# Substitutions in an antibody Fv against an acidic leucine-rich nuclear phosphoprotein 32 family member

Target sequence: MENKPMLRLSALISCLKVTELVLDNCKSSNGEIEGLNDSFKELEFLSMANVQLTSLAKLPTLSKLRKLELSDNIISGGLEVLAERCPNLTYLNLSGNKIKDLGTVEALQNLKNLKSLDLFNCEITNLEDYRDSIFDLLQQITYLDGFDQEDNEAPDSEDDDDEGKFLK

Starting Fv: VH: QVQLVQSGAEVKKPGASVKVSCKASGYTFTNYYLHWVRQAPGQGLEWMGRILAIIGKTKYAPRLQDRVTMTRDTSTSTVYMELSSLRSEDTAVYYCARNEYTGSTGLAYWGQGTTVTVSS VL: DVVMTQSPLSLPVTLGQPASISCKSSQSDPRRFGGDDFNWFQQRPGQSPRRLIYEVSNRASGVPDRFSGSGSGTDFTLKISRVEAEDVGVYYCMQKFGTLYTFGQGTRLEIK

Predicted structure:
Amino acid sequence: MENKPMLRLSALISCLKVTELVLDNCKSSNGEIEGLNDSFKELEFLSMANVQLTSLAKLPTLSKLRKLELSDNIISGGLEVLAERCPNLTYLNLSGNKIKDLGTVEALQNLKNLKSLDLFNCEITNLEDYRDSIFDLLQQITYLDGFDQEDNEAPDSEDDDDEGKFLK
Amino acid sequence: QVQLVQSGAEVKKPGASVKVSCKASGYTFTNYYLHWVRQAPGQGLEWMGRILAIIGKTKYAPRLQDRVTMTRDTSTSTVYMELSSLRSEDTAVYYCARNEYTGSTGLAYWGQGTTVTVSS
Amino acid sequence: DVVMTQSPLSLPVTLGQPASISCKSSQSDPRRFGGDDFNWFQQRPGQSPRRLIYEVSNRASGVPDRFSGSGSGTDFTLKISRVEAEDVGVYYCMQKFGTLYTFGQGTRLEIK
Repeated sequence: MENKPMLRLSALISCLKVTELVLDNCKSSNGEIEGLNDSFKELEFLSMANVQLTSLAKLPTLSKLRKLELSDNIISGGLEVLAERCPNLTYLNLSGNKIKDLGTVEALQNLKNLKSLDLFNCEITNLEDYRDSIFDLLQQITYLDGFDQEDNEAPDSEDDDDEGKFLK
Repeated sequence: QVQLVQSGAEVKKPGASVKVSCKASGYTFTNYYLHWVRQAPGQGLEWMGRILAIIGKTKYAPRLQDRVTMTRDTSTSTVYMELSSLRSEDTAVYYCARNEYTGSTGLAYWGQGTTVTVSS
Repeated sequence: DVVMTQSPLSLPVTLGQPASISCKSSQSDPRRFGGDDFNWFQQRPGQSPRRLIYEVSNRASGVPDRFSGSGSGTDFTLKISRVEAEDVGVYYCMQKFGTLYTFGQGTRLEIK
């Protein structure tokens, strides 16, 4: 069940000109990122869906990262690291994680370029007036869970993956 | 258990201001809006506005937006409503109310009310 | 500018008989599936309001099953199947429309 070698990246070849990296459906026994380091300076898209991640503490500085997929993990907090390490994010998918409180997502205010956020299937979506609350808290975003404040769907290029996860 | 406890009755003269407090307990204060609703003697309920506790963002009823200010103090879990330029028609019972946690809208939990009397 | 109109404004009822209260909104909510954010409240004499019905038809905790809500679009109804003495009070509808909340003017239920 555990697959540590698949989460350990071959650093030199992977680092040089890689702009997109997908590590989905690998599993780690320690819940932390391994083998991903500062050498991936050209990375613009990173996906680590369904890898049993519990912590973002070892996320390296990825200054060119624009899109981050973290769906279906075990993340419950520590989101402040994203503004510190990935300041240019425009899209963040945290769907299917353990996020419960507005206080946890408040750290995302510092992602000033963030346009689209997915929190679908997190406990936080059970808050009454959840959509109002998130748009009031994160005034920089345009799309929450694939839709804007007027219930218009986000453009296709930004939400290709998340149509099938639209649950309450 | 969710509780909303409001400050005591106030008597004011026309043109003054009043500030009513609502202390919340029994829940995570920063996860919810708190609303203010008033009721003049013998009259119906009037929604005045709401405040999101975590950041203090407000929305006011259009009829009152020039005179009402809502604030909060997260360290004491308290919300305040201030109404300025008081008139006799502002005589009312003022309620704070909170939404429910799960899936419903509406004002599930209510304070005991604060009577504000505006007379010369 | 949404207006919620209740009828009747005064409702005298014989104990044990049914009662029905209508609430009509001046506009439908363009962003919802049916009667979405519609609520009913009861205010007994001298008390704070109490929520009875949320999301059109769901009874709040502790509300007897003789209370039921229905409706869609702009037309909503609260029914009491058999009125009891404790049901005396004023009943309000309320709807969230966008980020604004509007109450109906109230229906006073009395035992005749």

The site on this phosphoprotein is largely helical and strongly acidic. Target Glu128, Asp129, Asp132 and Asp136 run through it, while Leu102, Leu127 and Leu137 offer nonpolar surface.

Binder residues are marked heavy or light and numbered sequentially along each chain, not by an antibody scheme. Each step modifies the template, the best design so far. All structures are computed, and every binding call is a prediction drawn from the modelled interface, not a measurement.

## Heavy-chain loops and light CDR1

Step 1 is heavy N31D. Heavy Asn31 rests against target Asp101 and Leu127, hydrogen bonding to Asp101 and the Leu102 backbone. In this variant, predicted recognition of the target is poorer. The aspartate keeps the packing and the backbone bond, but trades the bond to Asp101 for a close approach of negative charges, the likely cost.

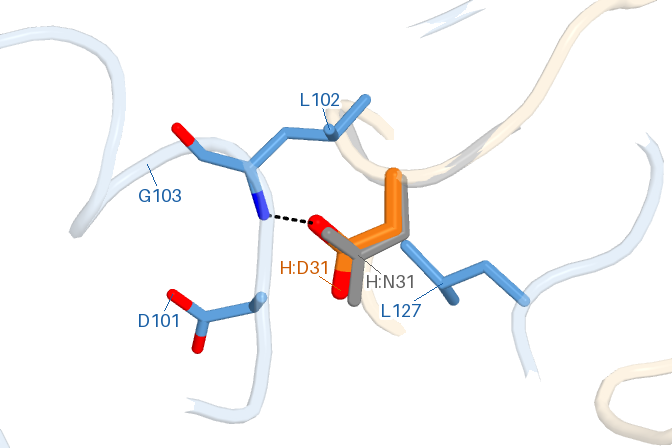
Heavy N31D near target Asp101, Leu102 and Leu127, with the old side chain gray, the new one orange and target residues blue. In every panel, a dashed line is a polar contact in that particular model; the text follows the consensus of the predictions, so the two can differ.

Step 2 combines heavy Y33N, heavy G106H and light R31K. Heavy Tyr33 lies across target Asp129, Asp132 and Ser133, hydrogen bonding to Asp136 and the Asp132 backbone. The heavy Gly106 backbone bonds to target Glu128, and light Arg31 grazes target Gln149 and Asp151. According to the structural model, the set greatly decreases binding. No reliable pose emerges. Losing the well-connected tyrosine is a plausible cause, but it is not tested alone.

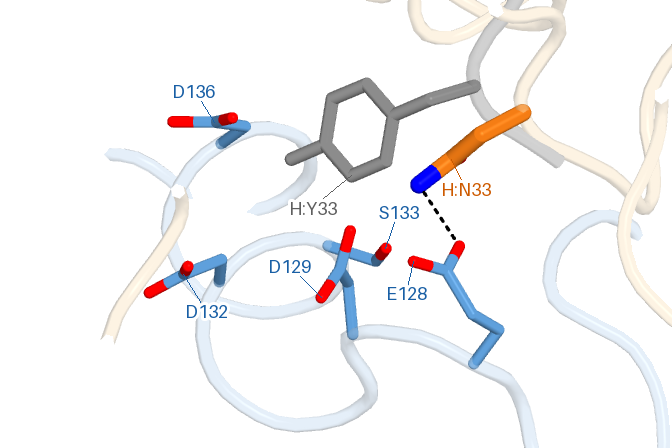
Heavy Y33N with target Asp129, Asp132, Ser133 and Asp136.

Step 3 makes heavy I54Y, Y101K and G106I. Heavy Ile54 nestles against target Leu102, Glu106 and Leu137. Heavy Tyr101 touches target Leu127 and bonds to Glu123 and the Glu128 backbone, while heavy Gly106 also bonds to Glu128. The computed binding call is much weakened relative to the template. The Fv cannot be placed with confidence, so contacts cannot show which substitution is responsible.

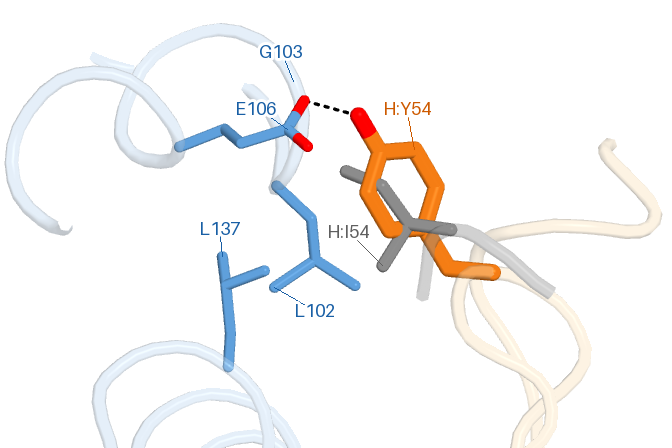
Heavy I54Y with target Leu102, Glu106 and Leu137.

Step 4 joins heavy N31Q, R50H and T102N. Heavy Asn31 bonds to target Asp101, heavy Arg50 forms a salt bridge with target Asp132, and heavy Thr102 brushes target Asn126. Put simply, this binder is expected to stick far less tightly. Its pose is uncertain. Histidine, shorter and mostly neutral, probably cannot replace the arginine's bridge, though the other substitutions may contribute.

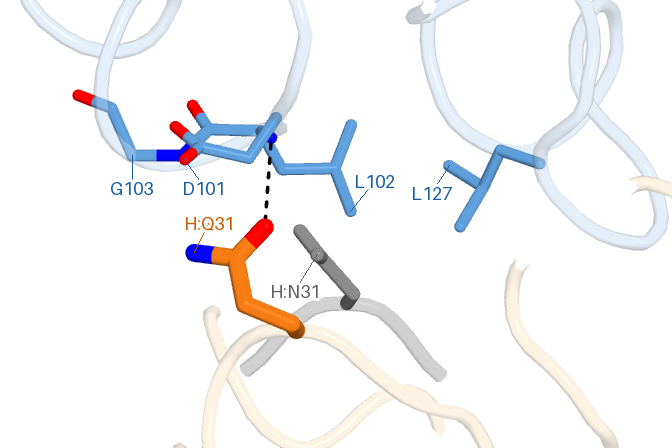
Heavy N31Q with target Asp101, Leu102 and Leu127.

Step 5 combines heavy N31D, heavy N99G and light R31S. Heavy Asn99 leans on target Glu128 and bonds to Asp129; heavy Asn31 and light Arg31 make the contacts already described. The set has essentially no effect on predicted binding and is not kept. Heavy Asp31 again faces target Asp101, and light Ser31 grazes target Asp151. Heavy Gly99 gains a backbone bond to target Glu128 as heavy Thr105 loses one. The accompanying substitutions may offset the cost of N31D.

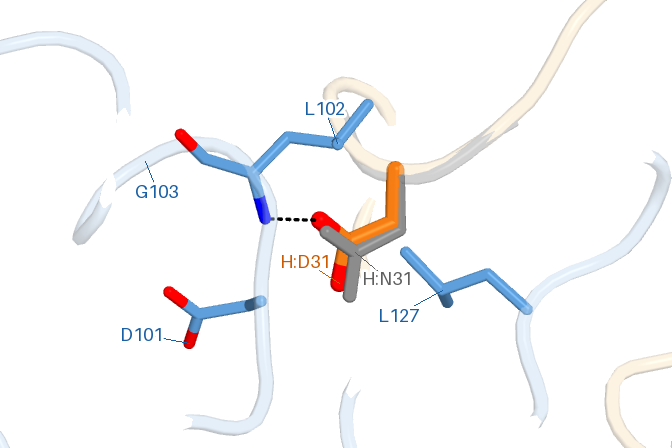
Heavy N31D with target Asp101, Leu102, Gly103 and Leu127.

Step 6 is light D29S, at a CDR1 residue with no lasting target contact. In this variant, modelled recognition is intact, and the template stays. The serine also makes no steady contact, which probably explains the indifference.

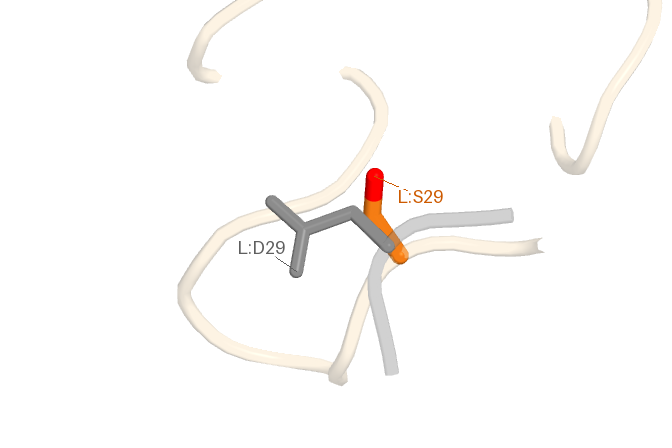
Light D29S, with no target residue near enough to draw.

## Heavy CDR2 and the CDR3 loops

Step 7 is heavy I54S, replacing the isoleucine that sits against target Leu102, Glu106 and Leu137. According to the structural model, it sharply decreases binding. No dependable pose remains. A small polar serine presumably cannot cover the two leucines. Tyrosine here also fared badly in step 3, hinting that shape matters too, although it came with other substitutions.

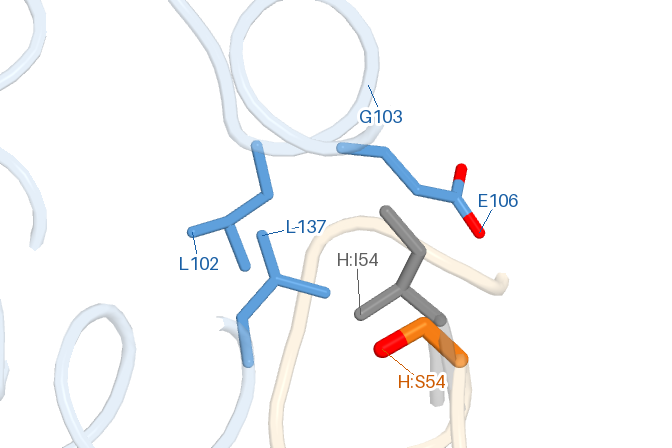
Heavy I54S with target Leu102, Glu106 and Leu137.

Step 8 is heavy E100G. Heavy Glu100, in CDR3, hydrogen bonds to target Glu128 through its backbone. The predicted binding call is improved, and this variant becomes the template. Glycine keeps that bond, so the contacts alone do not explain the gain. It may help by removing a negative charge near an acidic surface, or by letting the loop settle more easily.

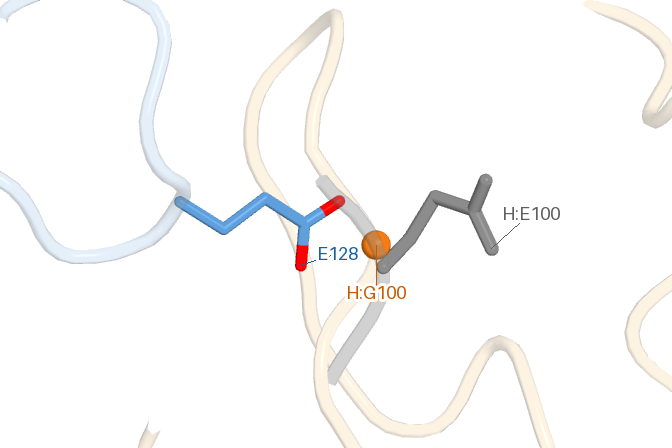
Heavy E100G with target Glu128.

Step 9 combines heavy T105G, heavy G106L and light T99K. Both heavy residues bond to target Glu128 through their backbones, and light Thr99, in CDR3, only skims target Asp132. Put simply, the set is predicted to make the binder stick more tightly, and all three substitutions enter the template.

Light Lys99 now forms a salt bridge with target Asp136. Heavy Gly105 keeps its backbone bond, while heavy Leu106 just brushes target Glu128 and Asp129. Heavy Gly100 loses its earlier bond to Glu128, though the two are linked backbone to backbone, and light Glu55 comes near that same negative charge. The new bridge is an appealing explanation, but no variant isolates it.

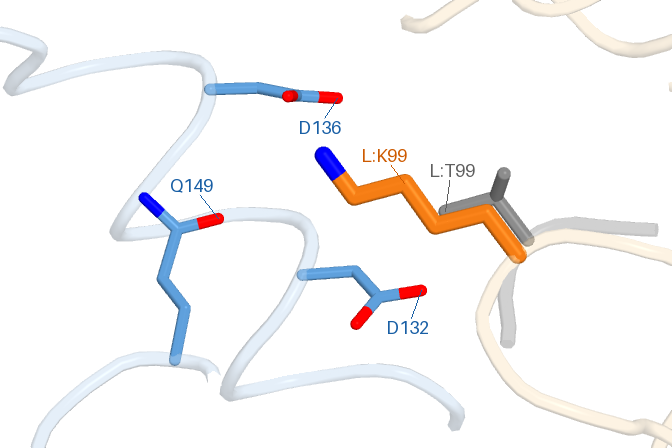
Light T99K with target Asp132, Asp136 and Gln149.

Step 10 is heavy Y101D. In this template, heavy Tyr101 rests on target Asn126 and Leu127. The substitution has little effect on computed binding and is not adopted. The aspartate makes only glancing contact. Heavy Arg50 loses its bridge to target Asp129 and its packing against Asp132, and heavy Asn99 no longer leans on target Glu128. A new bond from heavy Thr102 to the target Asn126 backbone may compensate.

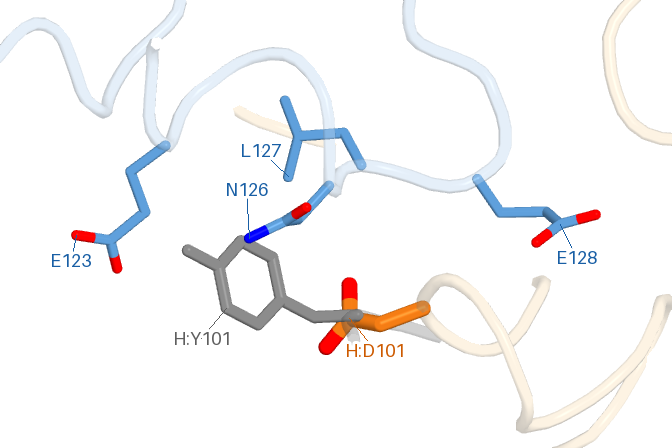
Heavy Y101D with target Glu123, Asn126, Leu127 and Glu128.

## Around target Asp101 and Asp136

Step 11 makes heavy N31D, K57Y and L106G. Heavy Asn31 bonds to target Asp101, heavy Lys57 forms a salt bridge with target Asp136, and heavy Leu106 grazes target Glu128 and Asp129. In this variant, predicted recognition is far poorer. Heavy Asp31 meets a like charge, heavy Tyr57 touches Asp136 without a bridge, and heavy Gly106 scarcely reaches Glu128. Heavy Gly100 also exchanges its bond to the Glu128 backbone for another to that residue. Added repulsion and a lost charge pair probably act together.

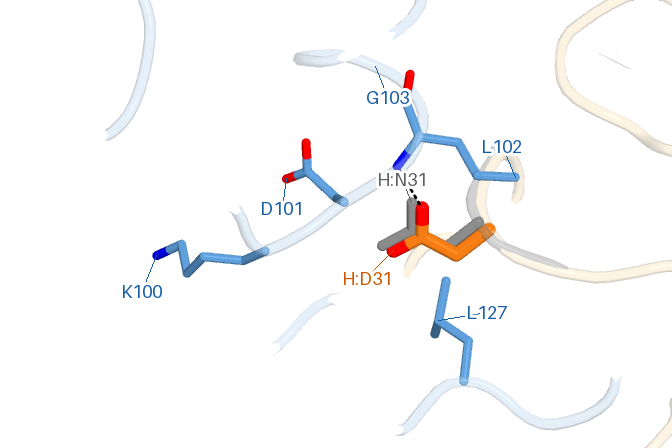
Heavy N31D with target Lys100, Asp101, Leu102 and Leu127.

Step 12 is heavy I55N, at a CDR2 residue lying against target Leu137. According to the structural model, it leaves binding about the same, and the template keeps isoleucine. The asparagine hydrogen bonds to the target Asp136 backbone, apparently a fair exchange for the nonpolar contact.

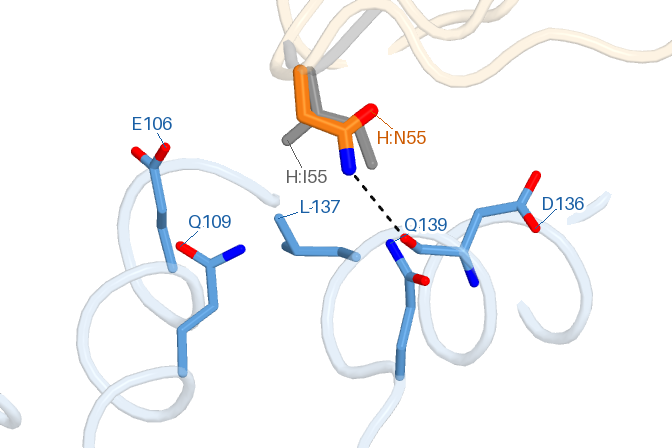
Heavy I55N with target Asp136, Leu137 and Gln139.

## The heavy CDR3 and CDR1 loops and light CDR1

Step 13 is heavy N99G alone, removing the side chain of a residue that touches target Glu128 and bonds to Asp129. It weakens predicted binding. Glycine makes a backbone bond to Glu128 and light Phe33 gains contact with target Asp151, but heavy Arg50 loses its packing against target Asp132. The gains seemingly do not repay the lost bond to Asp129. Step 5 tolerated this substitution, so its cost may depend on context.

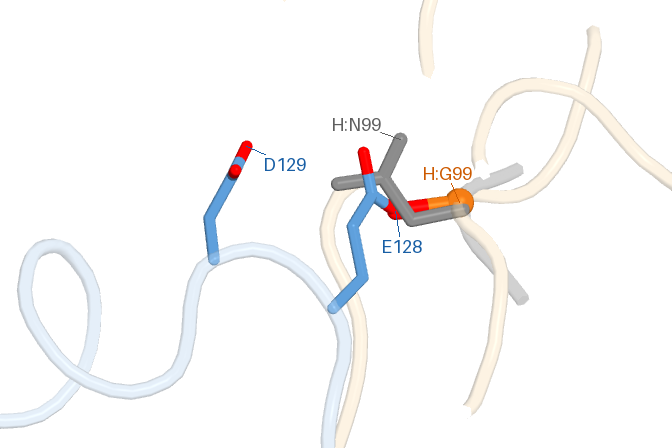
Heavy N99G with target Glu128 and Asp129.

Step 14 applies light D29S to the current template, where light Asp29 still lacks a steady target contact. Put simply, the binder is expected to stick much as before, and the substitution is not kept. The serine remains unengaged, and a new bond from heavy Thr102 to the target Asn126 backbone brings no evident benefit.

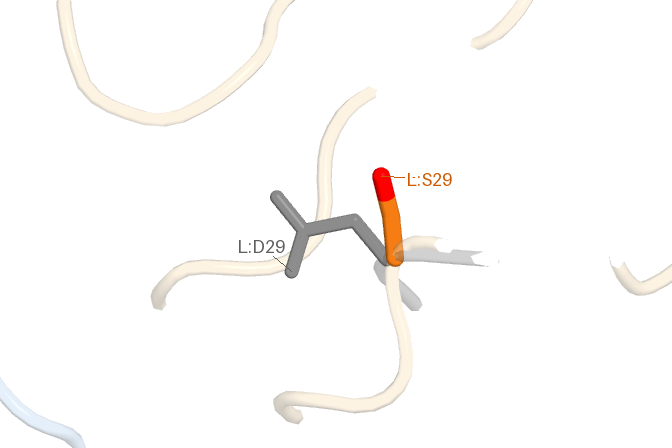
Light D29S, with no target residue within drawing range.

Step 15 is heavy G100S. Heavy Gly100 pairs backbone to backbone with target Glu128. The substitution weakens modelled binding. Serine hardly touches Glu128, heavy Thr102 loses its backbone pairing with target Asn126, and light Lys96 loses packing against target Asp129. New Glu128 contacts from heavy Ser104 and Leu106 do not make up the difference. Since glycine outperforms both glutamate and uncharged serine, its size or flexibility probably matters beyond charge.

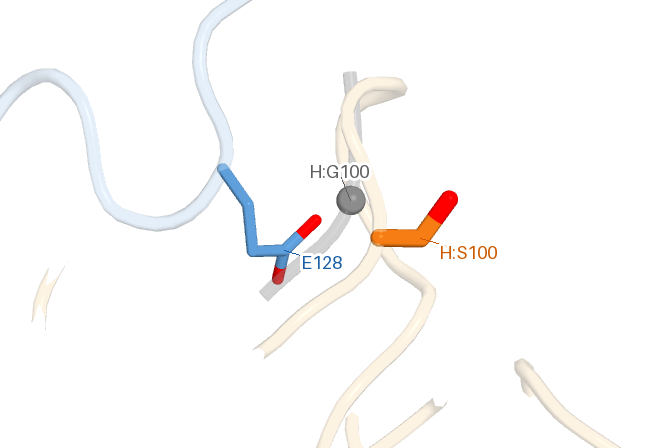
Heavy G100S with target Glu128.

Step 16 combines heavy N31L with light R32F and F33Y. Heavy Asn31 bonds to target Asp101 and Leu102. Light Arg32 lies against target Phe147 and Asp151, and light Phe33 against target Arg131 and Phe147. In this variant, computed recognition is poorer. Heavy Leu31 touches Asp101 and Leu102 without hydrogen bonds. Light Phe32 keeps Phe147 and bonds through its backbone to Asp151, while light Tyr33 keeps only Arg131. Heavy Tyr101 gains a bond to the target Lys100 backbone, but light Lys99 loses its bridge. The lost polar contacts may be responsible.

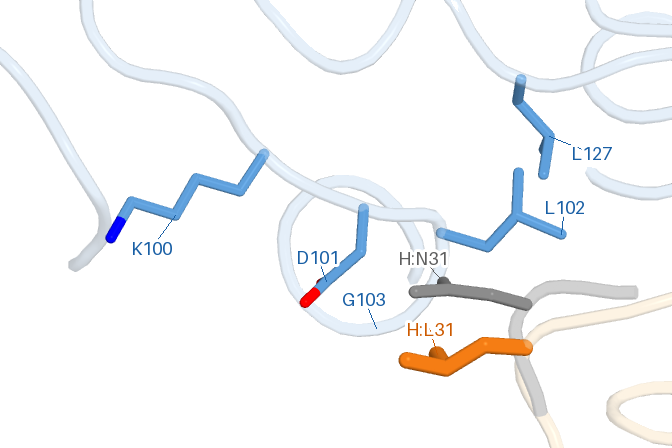
Heavy N31L with target Lys100, Asp101, Leu102 and Leu127.

Step 17 joins heavy N31V, heavy Y101T and light R32Q. Heavy Asn31 and light Arg32 start as in step 16, and heavy Tyr101 rests on target Asn126 and Leu127. According to the structural model, the set decreases binding. Heavy Val31 packs without hydrogen bonding, heavy Thr101 makes only faint contact, and light Gln32 loses target Phe147 while bonding through its backbone to Asp151. Heavy Leu52 and Thr102 gain contacts with target Leu102 and Asn126, respectively. Losing the asparagine's bonds is again a plausible, unisolated cause.

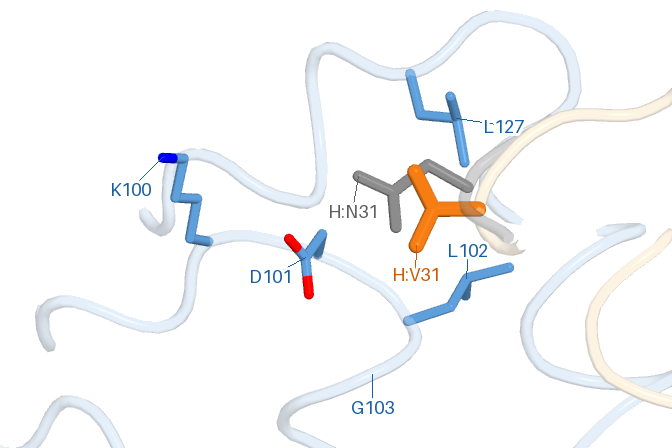
Heavy N31V with target Lys100, Asp101, Leu102 and Leu127.

## The whole interface

The best design is the template from step 9, carrying heavy E100G, T105G and G106L and light T99K. Its predicted binding is far better than that of the starting Fv, and its interface is modelled with confidence.

Final Fv: VH: QVQLVQSGAEVKKPGASVKVSCKASGYTFTNYYLHWVRQAPGQGLEWMGRILAIIGKTKYAPRLQDRVTMTRDTSTSTVYMELSSLRSEDTAVYYCARNGYTGSGLLAYWGQGTTVTVSS VL: DVVMTQSPLSLPVTLGQPASISCKSSQSDPRRFGGDDFNWFQQRPGQSPRRLIYEVSNRASGVPDRFSGSGSGTDFTLKISRVEAEDVGVYYCMQKFGKLYTFGQGTRLEIK

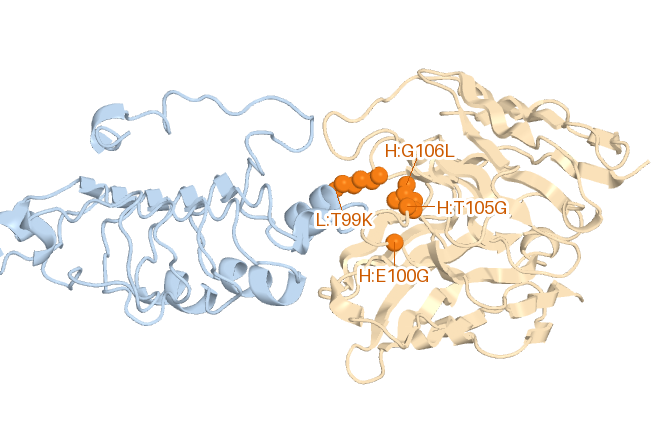
The final complex, with the target pale blue, the binder pale orange and side chains that differ from the start as orange spheres.

The predictions favor positive charges and hydrogen bond donors facing target Asp129, Asp132 and Asp136, supplied here by heavy Tyr33, Arg50, Lys57 and Asn99 and light Lys96, Lys99 and Tyr101. They also favor a neutral amide, asparagine, at heavy 31, a nonpolar isoleucine at heavy 54 against target Leu102 and Leu137, and glycine at heavy 100, where the two backbones meet. Heavy 55, heavy 101 and light 29 tolerate the single substitutions tried.

The modelled results argue against an acid facing target Asp101, a small polar residue at heavy 54, a side chain at heavy 100 and trimming heavy Asn99. Less directly, because those substitutions came in groups, they also discourage giving up heavy Tyr33 or the salt bridges of heavy Arg50 and Lys57.